# Fitting a nanobody to a LuxR family regulator

A tryptophan juts from a helix of the target, a regulatory LuxR family protein from Enterobacteriaceae, with an isoleucine beside it and a glutamate one turn away.

Target sequence: MDVLINGSLNNCHKLFPELTIWQLEIMVLYSAGLTQKEIASIKKISKQAVSKALNDSKDRYHLENLESIRYVFIARRLSHIPF

Starting nanobody: QVQLVESGGGSVQAGGSLRLSCAASGRTDSIGLMAWFRQAPGKERENVAVISVDTGLTYYAESVKGRFTISRDNAKNTVYLQMNSLKPEDTAVYYCAAARRDSYYERPEKDYAYWGQGTQVTVSS

Here is the predicted structure of the unmutated complex.
């Protein structure tokens, strides 16, 4: 799956400042609903590298599981959108 | 391996614009991120802008966001930095850098295995 997004990570980084740009990109793709296998294909890296990036991010924010990454990401992004 | 060659540096008055280019050659299929860094005299080298080769996602230092734009030519292994509204504090040596797709470090500068030799940008008031 080829996905060219062309967006900016700056606003996401403000919400997750402890992540590297590499980790942040992978977290954004995962939170968009892509599987680890799909991310690995897009980034042309191993699934193990994707899993490590996601688990390190999960641990950095003291989350219980990888699914929580998606929920926390979405919740933080939505809570910062003006009504 | 991968060689990076910067061009486009020079002198410009404050408020002016410059466009830097970075041509990559060699085993460029291994590159997942390209970036610009800069180092002013007496200061530590700092990240200016990043672009993901695979997704086009970008990141900017706060000091340059809204003024600088990083972009990549789809058909070429060339990355650009369009610098607008230049200020004297933008004076620095600008470096192109590239990270391999499998780079996985917690320190952003260590993620970049390949570096250009740098190009001087001087902004006079």
């Amino acid at each position: 799956m080829d996905v060219l997004i062309n967006g900016s990570l700056n606003n996401c980084h403000k919400l997750f400042p402890e992540l590297t740009i590499w980790q942040l990109e992978i977290m954004v793709l995962y939170s968009a609903g892509l599987t680890q296998k799909e991310i690995a294909s897009i980034k042309k890296i191993s699934k193990q590298a994707v899993s490590k990036a996601l688990n390190d991010s999960k641990d950095r924010y003291h989350l219980e599981n990888l699914e929580s990454i998606r929920y926390v990401f979405i919740a933080r992004r939505l809570s910062h959108i003006p009504f | 391996q991968v060689q990076l060659v910067e061009s486009g540096g020079g002198s410009v008055q404050a408020g002016g614009s410059l466009r830097l280019s970075c041509a990559a050659s060699g085993r460029t299929d291994s590159i997942g991120l390209m970036a610009w860094f800069r180092q002013a005299p007496g200061k530590e080298r700092e990240n200016v802008a990043v672009i993901s080769v695979d997704t086009g996602l970008t990141y900017y230092a706060e000091s340059v966001k809204g003024r600088f734009t990083i972009s990549r030519d789809n058909a070429k292994n060339t990355v650009y930095l369009q610098m607008n509204s230049l200020k004297p504090e933008d004076t620095a040596v600008y470096y192109c850098a590239a990270a391999r797709r499998d780079s996985y470090y917690e320190r952003p500068e260590k993620d970049y295995a390949y570096w250009g030799q740098g190009t001087q940008v001087t902004v006079s008031s």

All structures here are computed rather than measured, as is every verdict on whether binding rises, falls or holds. Numbering is sequential along each chain, not by an antibody scheme. Substitutions are always in the nanobody, whose binding loops are CDR1, CDR2 and CDR3. The starting design is the first current lead.

## Histidine in place of Thr55

Problem: Does this CDR2 substitution leave binding intact?

Solution: No, predicted binding is severely impaired. Thr55 pairs its backbone with target Ile5 and Asn6, and both touches and hydrogen-bonds to target Glu25. With histidine, no reliable complex emerges, perhaps because the ring is too large for this spot.

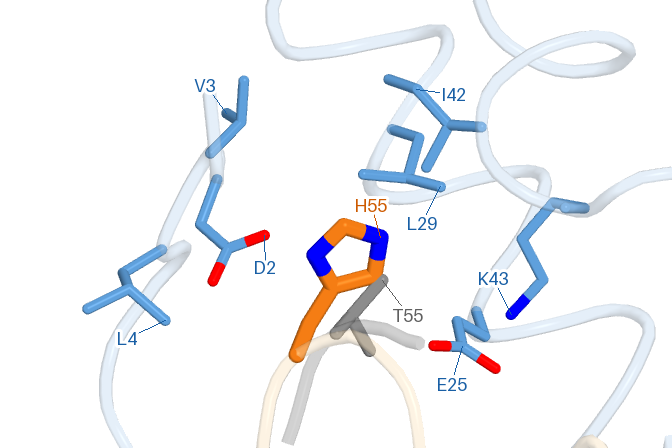
Histidine (orange) in place of Thr55 (gray), with target residues in blue, including Leu4, Glu25 and Leu29. Throughout, dashed lines are the polar contacts of just the one model drawn; some don't hold up in repeat predictions, and the text doesn't count them.

## Aspartates in place of Ser52 and Gly56

Problem: Evaluate this CDR2 pair against the current lead.

Solution: It is predicted to underperform badly, and its placement is uncertain. Ser52 hydrogen-bonds to target Glu25 and Lys43, while Gly56 grazes the target's N-terminal loop. Added negative charge may repel Glu25, though neither substitution is tested alone.

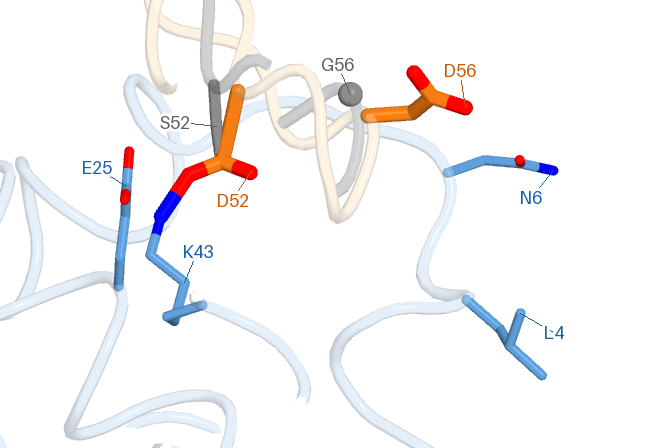
Aspartates in place of Ser52 and Gly56, with target Leu4, Asn6, Glu25 and Lys43.

## Tyrosine in place of Thr55

Problem: Is this design a weaker or stronger partner for the target?

Solution: Much weaker, by prediction, with no dependable binding geometry. Tyrosine keeps a hydroxyl but holds it much farther out, probably too far to reproduce threonine's hydrogen bond to target Glu25.

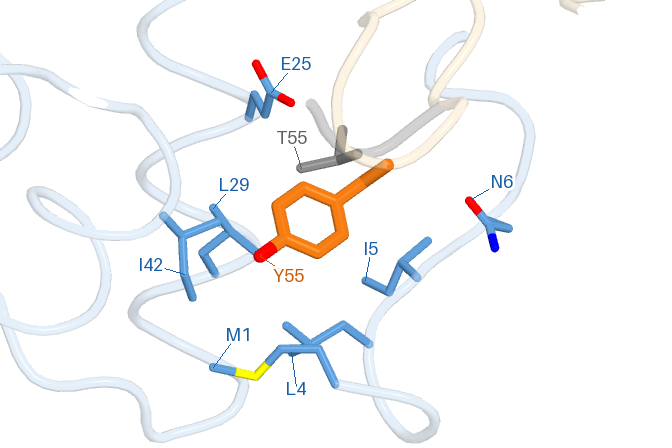
Tyrosine in place of Thr55, with target Ile5, Asn6, Glu25 and Leu29.

## Tyrosine in place of Gly56, asparagine in place of Leu57

Problem: Would these CDR2 substitutions be a gain or a loss for binding?

Solution: A large predicted loss, leaving no convincing complex. Leu57 rests against target Ile5, Gly7 and Leu9. Polar asparagine may suit that greasy patch poorly, and tyrosine may crowd the space beside it.

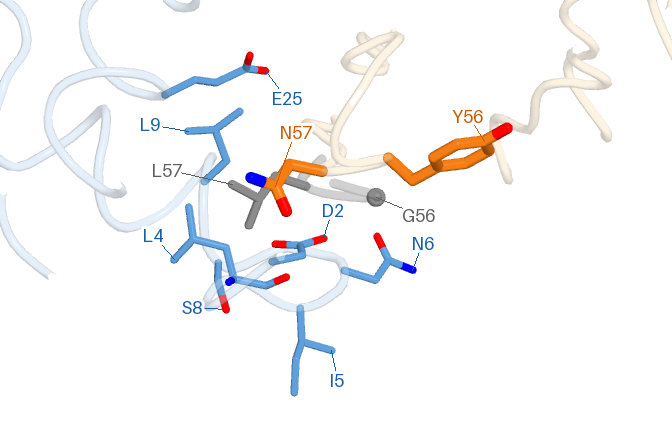
Tyrosine and asparagine in place of Gly56 and Leu57, with target Leu4, Ile5, Asn6 and Leu9.

## Asparagine in place of Leu57, methionine in place of Tyr59

Problem: Does binding survive this CDR2 pair?

Solution: No, it is expected to fall sharply, and the nanobody cannot be placed reliably. Tyr59 lies against target Asn10, His13 and Ile21, hydrogen-bonding to the histidine. Methionine lacks both ring and hydroxyl, but losing Leu57 could matter as much.

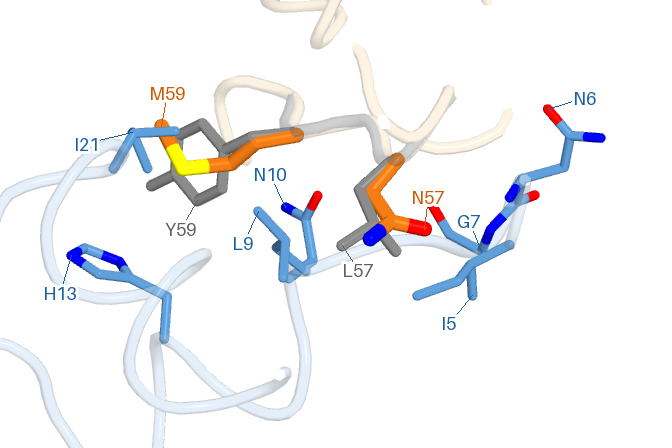
Asparagine and methionine in place of Leu57 and Tyr59, overlaid on the earlier pose with target Ile5, Leu9, His13 and Ile21.

## Arginines in place of Ser52 and Thr55

Problem: Evaluate how these two positive charges affect the binder.

Solution: The design is predicted to fall far below the current lead, without a trustworthy pose. Although arginine could complement target Glu25, two long side chains probably cannot fit where small hydroxyl residues bond to it.

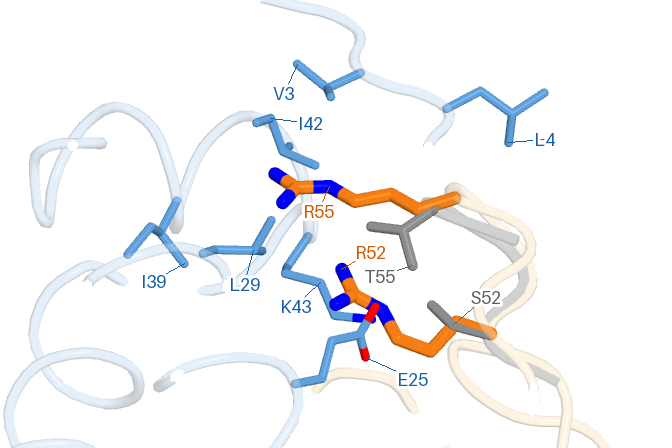
Arginines in place of Ser52 and Thr55, overlaid on the earlier pose with target Glu25, Leu29 and Lys43.

## Threonine in place of Ser52

Problem: Does this substitution make a weaker or stronger partner?

Solution: Stronger, the prediction suggests, and it becomes the current lead. Serine's hydrogen bonds to target Glu25 and Lys43 give way to packing against Glu25. Binder Thr55 gains contact with target Ile5 and Leu29, although binder Asp54 now sits near the like-charged Glu25. One extra methyl group may seat the loop more snugly.

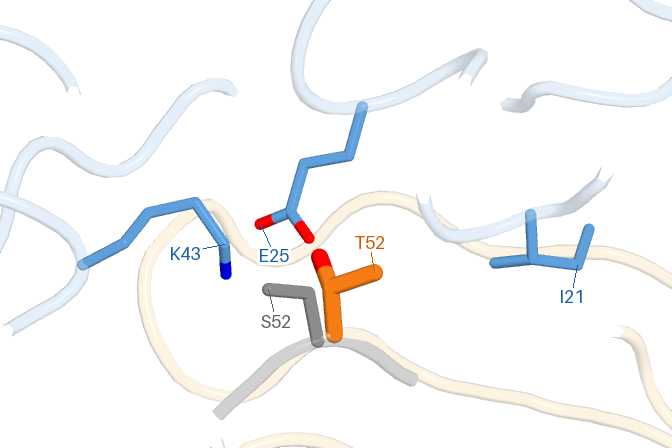
Threonine in place of Ser52, with target Ile21, Glu25 and Lys43.

## Methionine in place of Tyr104, asparagine in place of Arg107

Problem: Would this CDR3 pair be a gain or a loss?

Solution: A heavy loss in computed binding, with no well-defined complex. Tyr104 leans on target Trp22 and Lys52, and Arg107 on target Ile21. Disturbing either set of contacts could be responsible.

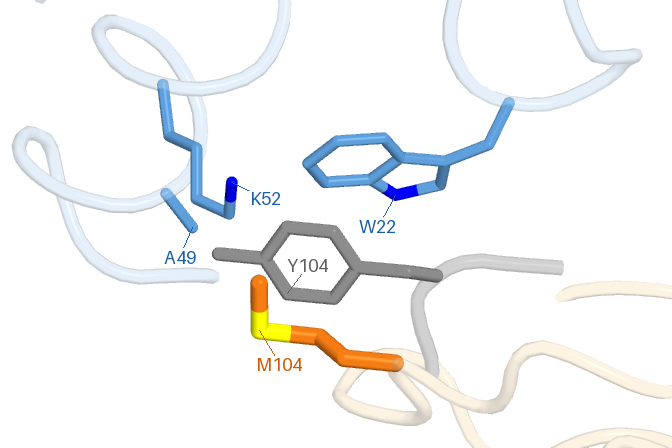
Methionine in place of Tyr104, overlaid on the earlier pose with target Trp22, Ala49 and Lys52.

## Tyrosine in place of Asp54, lysine in place of Gly56

Problem: Do these CDR2 substitutions leave binding intact?

Solution: No, modelled binding drops steeply. Asp54's salt bridge to target Lys43 disappears. Tyrosine lies against target Trp22, Glu25 and Lys43, while the new lysine only brushes Glu25. The nanobody shifts, and its Thr55 loses backbone bonds to target Ile5 and Asn6, which probably outweighs the new packing.

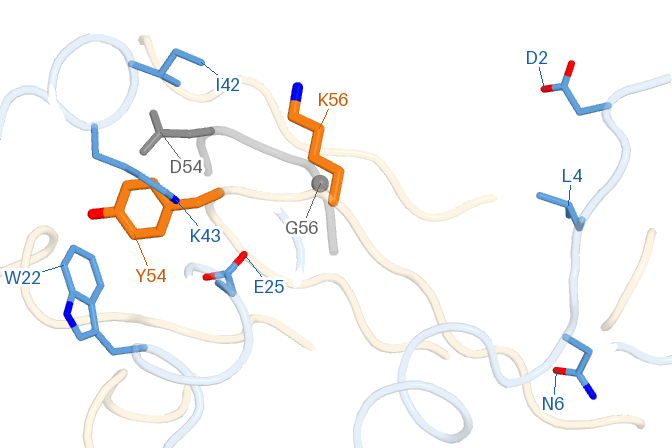
Tyrosine and lysine in place of Asp54 and Gly56, with target Asn6, Trp22, Glu25 and Lys43.

## Methionine in place of Tyr104, aspartate in place of Glu106

Problem: Evaluate this CDR3 pair against the current lead.

Solution: It is predicted to outperform it by a wide margin, and both substitutions carry forward. Methionine keeps the contact with target Trp22 but gives up Lys52. Aspartate touches target Thr20, as glutamate does, and adds a hydrogen bond to the backbone of target Ile21, plausibly because its shorter chain positions the carboxylate better. Neither earns sole credit, but methionine's presence here suggests that its earlier pairing suffers from losing Arg107.

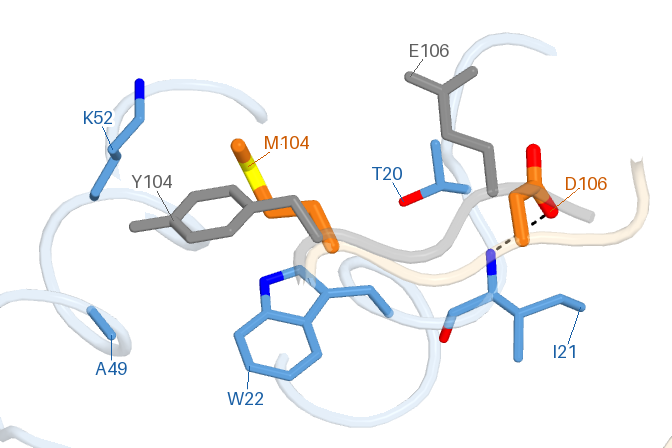
Methionine and aspartate in place of Tyr104 and Glu106, with target Thr20, Ile21, Trp22 and Lys52.

## Valine in place of Arg101

Problem: Is this CDR3 design a weaker or stronger partner?

Solution: Far weaker, according to the prediction, and of uncertain pose. Arg101 hydrogen-bonds to the backbone of target Lys43 and lies along Lys44 despite their like charges. Valine presumably lacks the reach, and its side chain cannot donate that bond.

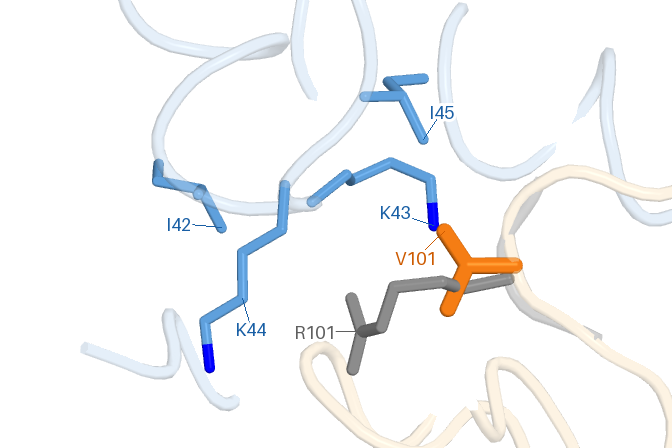
Valine in place of Arg101, overlaid on the earlier pose with target Ile42, Lys43, Lys44 and Ile45.

## Leucine in place of Ser103, tryptophan in place of Tyr105

Problem: Would enlarging these CDR3 residues be a gain or a loss?

Solution: A large predicted loss. Tyr105 nestles against target Ile21 and Trp22, pairs backbones with Trp22, and hydrogen-bonds to Glu25 and Lys43. Tryptophan merely grazes target Thr20, while leucine, like serine, hardly meets Trp22. Binder Leu57 and Arg107 also lose contacts. Losing tyrosine's network is the likelier cause.

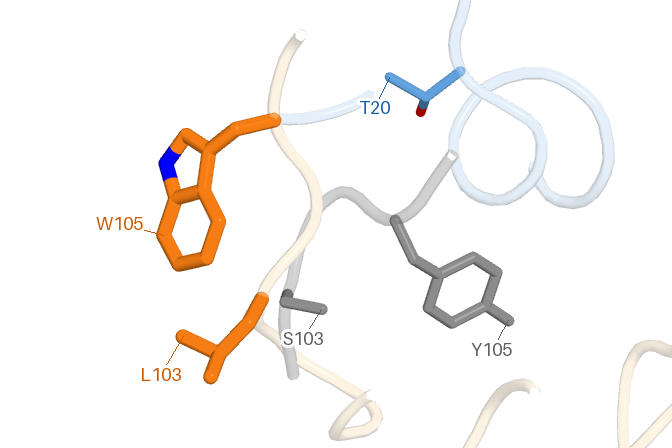
Leucine and tryptophan in place of Ser103 and Tyr105, with target Thr20 and the old binder overlaid on the new pose.

## Proline in place of Val50, glycine in place of Ser103

Problem: Does binding hold up with this pair, spanning CDR2 and CDR3?

Solution: No, it is predicted to suffer greatly. Proline keeps valine's contact with target Ile21, and glycine loses only a glancing touch on Trp22, so local contacts explain little. However, binder Thr55 loses its backbone bonds to target Ile5 and Asn6, possibly through altered loop shape.

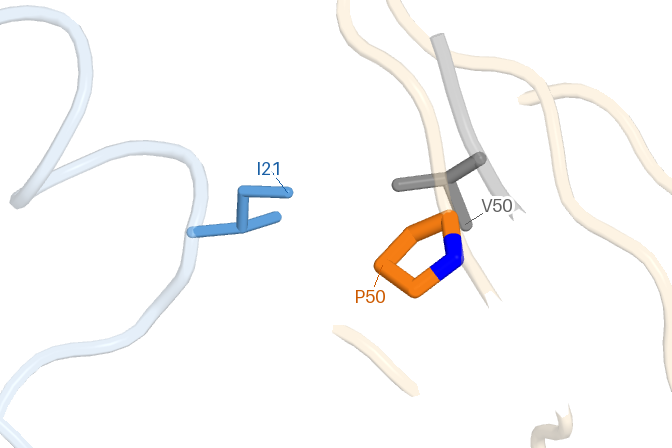
Proline in place of Val50, with target Ile21.

## Arginine in place of Thr58

Problem: Evaluate this CDR2 substitution against the current lead.

Solution: It is expected roughly to match the current lead, which stays. Both residues pair their backbones with target Gly7 and Leu9, while a further hydrogen bond moves from the backbone of target Gly7 to that of Asn6. Reliance on main-chain atoms may explain the tolerance.

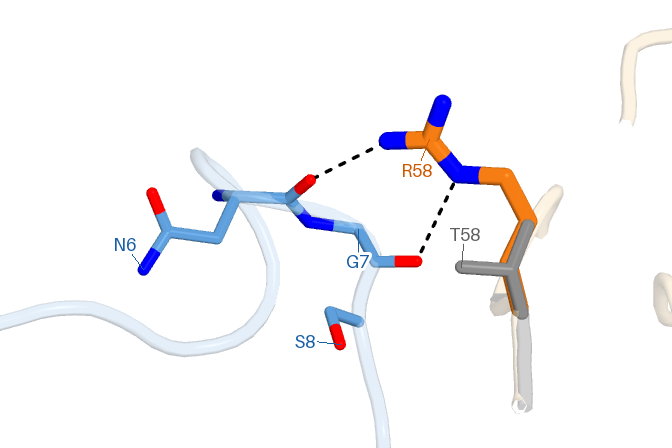
Arginine in place of Thr58, with target Asn6, Gly7 and Ser8.

## Tryptophan in place of Tyr59

Problem: Does the larger ring make a weaker or stronger partner?

Solution: Weaker, as modelled. Tryptophan still meets target Asn10, His13 and Ile21 and hydrogen-bonds to His13, but loses contact with Leu9. Binder Val50 also parts from Ile21, suggesting that the wider ring disturbs nearby packing.

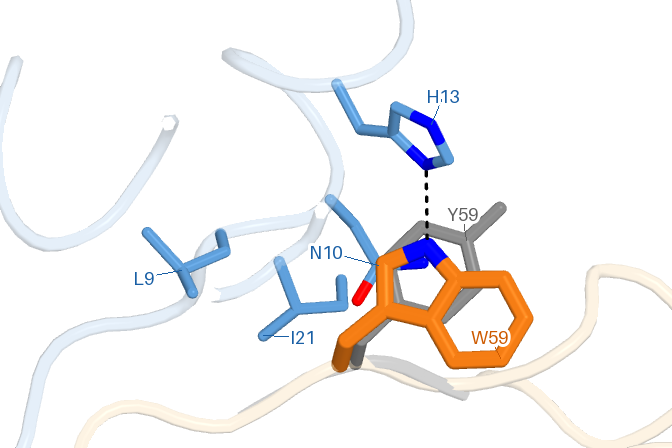
Tryptophan in place of Tyr59, with target Leu9, Asn10, His13 and Ile21.

## Asparagine in place of Tyr59, leucine in place of Tyr105

Problem: Would this pair be a gain or a loss?

Solution: A severe computed loss, with no credible complex. Both tyrosines contact target Ile21. Asparagine probably covers too little surface, and leucine cannot supply Tyr105's hydrogen bonds to target Glu25 and Lys43. Their separate effects are unknown.

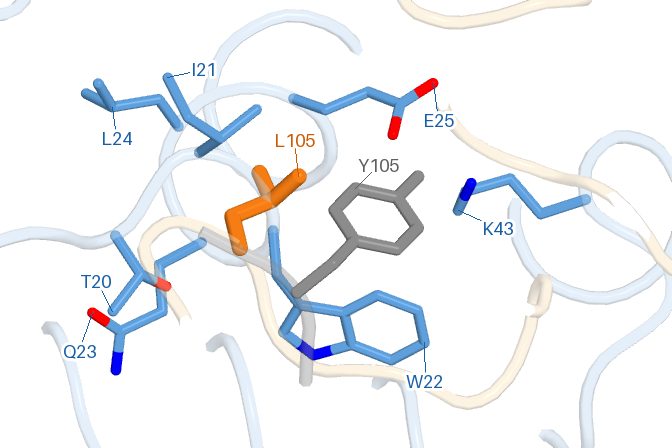
Leucine in place of Tyr105, overlaid on the earlier pose with target Ile21, Trp22, Glu25 and Lys43.

## Arginines in place of Asp54 and Pro108

Problem: Do these substitutions leave binding intact?

Solution: Yes, predicted binding improves, and this becomes the current lead. Arg54 keeps a backbone bond to target Val3 and lies against Lys43 and Lys44. It forfeits aspartate's salt bridge to Lys43 but removes a negative charge near target Glu25, possibly a worthwhile trade. Binder Arg101 moves its hydrogen bond to the backbone of Lys44, and binder Thr55 loses packing with target Ile5. Arg108, in CDR3, makes no lasting contact, like the proline before it, though it could contribute indirectly.

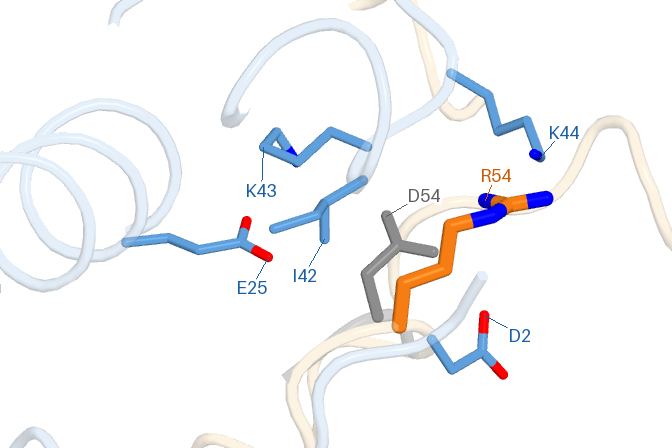
Arginine in place of Asp54, with target Asp2, Glu25, Lys43 and Lys44.

## Tyrosine in place of Leu33, isoleucine in place of Tyr59

Problem: Evaluate this CDR1 and CDR2 pair against the current lead.

Solution: It is predicted to underperform greatly. Where Leu33 only skims target Ile21, tyrosine contacts Trp22 and Glu25 and hydrogen-bonds to Glu25 and Lys43. Isoleucine keeps Tyr59's packing partners but loses its bond to target His13. Binder Arg54, Thr55 and Tyr105 lose bonds to target Val3, Asn6 and Glu25, respectively. The new tyrosine may compete with Tyr105, though neither substitution is isolated.

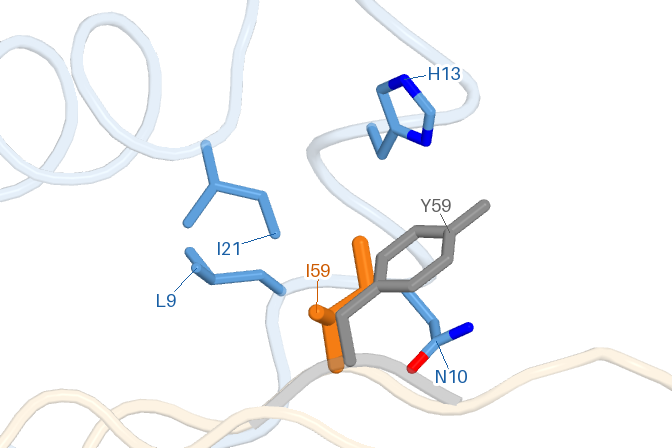
Isoleucine in place of Tyr59, with target Leu9, Asn10, His13 and Ile21.

## What this target wants from a binder

The best design carries Thr52, Arg54, Met104, Asp106 and Arg108. It is predicted to bind far better than the start, with a confidently modelled interface.

Final nanobody: QVQLVESGGGSVQAGGSLRLSCAASGRTDSIGLMAWFRQAPGKERENVAVITVRTGLTYYAESVKGRFTISRDNAKNTVYLQMNSLKPEDTAVYYCAAARRDSMYDRREKDYAYWGQGTQVTVSS

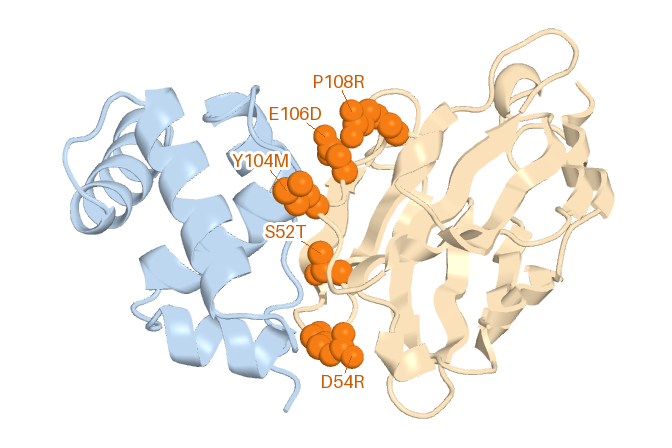
The final complex, with the target pale blue, the binder pale orange and side chains that differ from the start as orange spheres.

In CDR2, the predictions favor backbone pairing between positions 54, 55 and 58 and the target's N-terminal loop. They prefer compact threonines at 52 and 55 beside target Glu25, hydrophobic leucine at 57 against target Ile5 and Leu9, and tyrosine at 59 against target His13 and Ile21. Position 58 tolerates arginine, and arginine at 54 is favored together with Arg108.

In CDR3, they favor a long hydrogen-bond donor at 101 reaching target Lys44, and tyrosine at 105 linking target Trp22, Glu25 and Lys43. Met104 and Asp106 are favored as a pair along target residues 20 to 22, with Arg107 kept against target Ile21.

The predictions argue against bulk at 55 and, less directly because the substitutions come in pairs, against charge at 52 or replacing Gly56. They also disfavor new side-chain contacts that come at the expense of CDR2's backbone bonds to the target.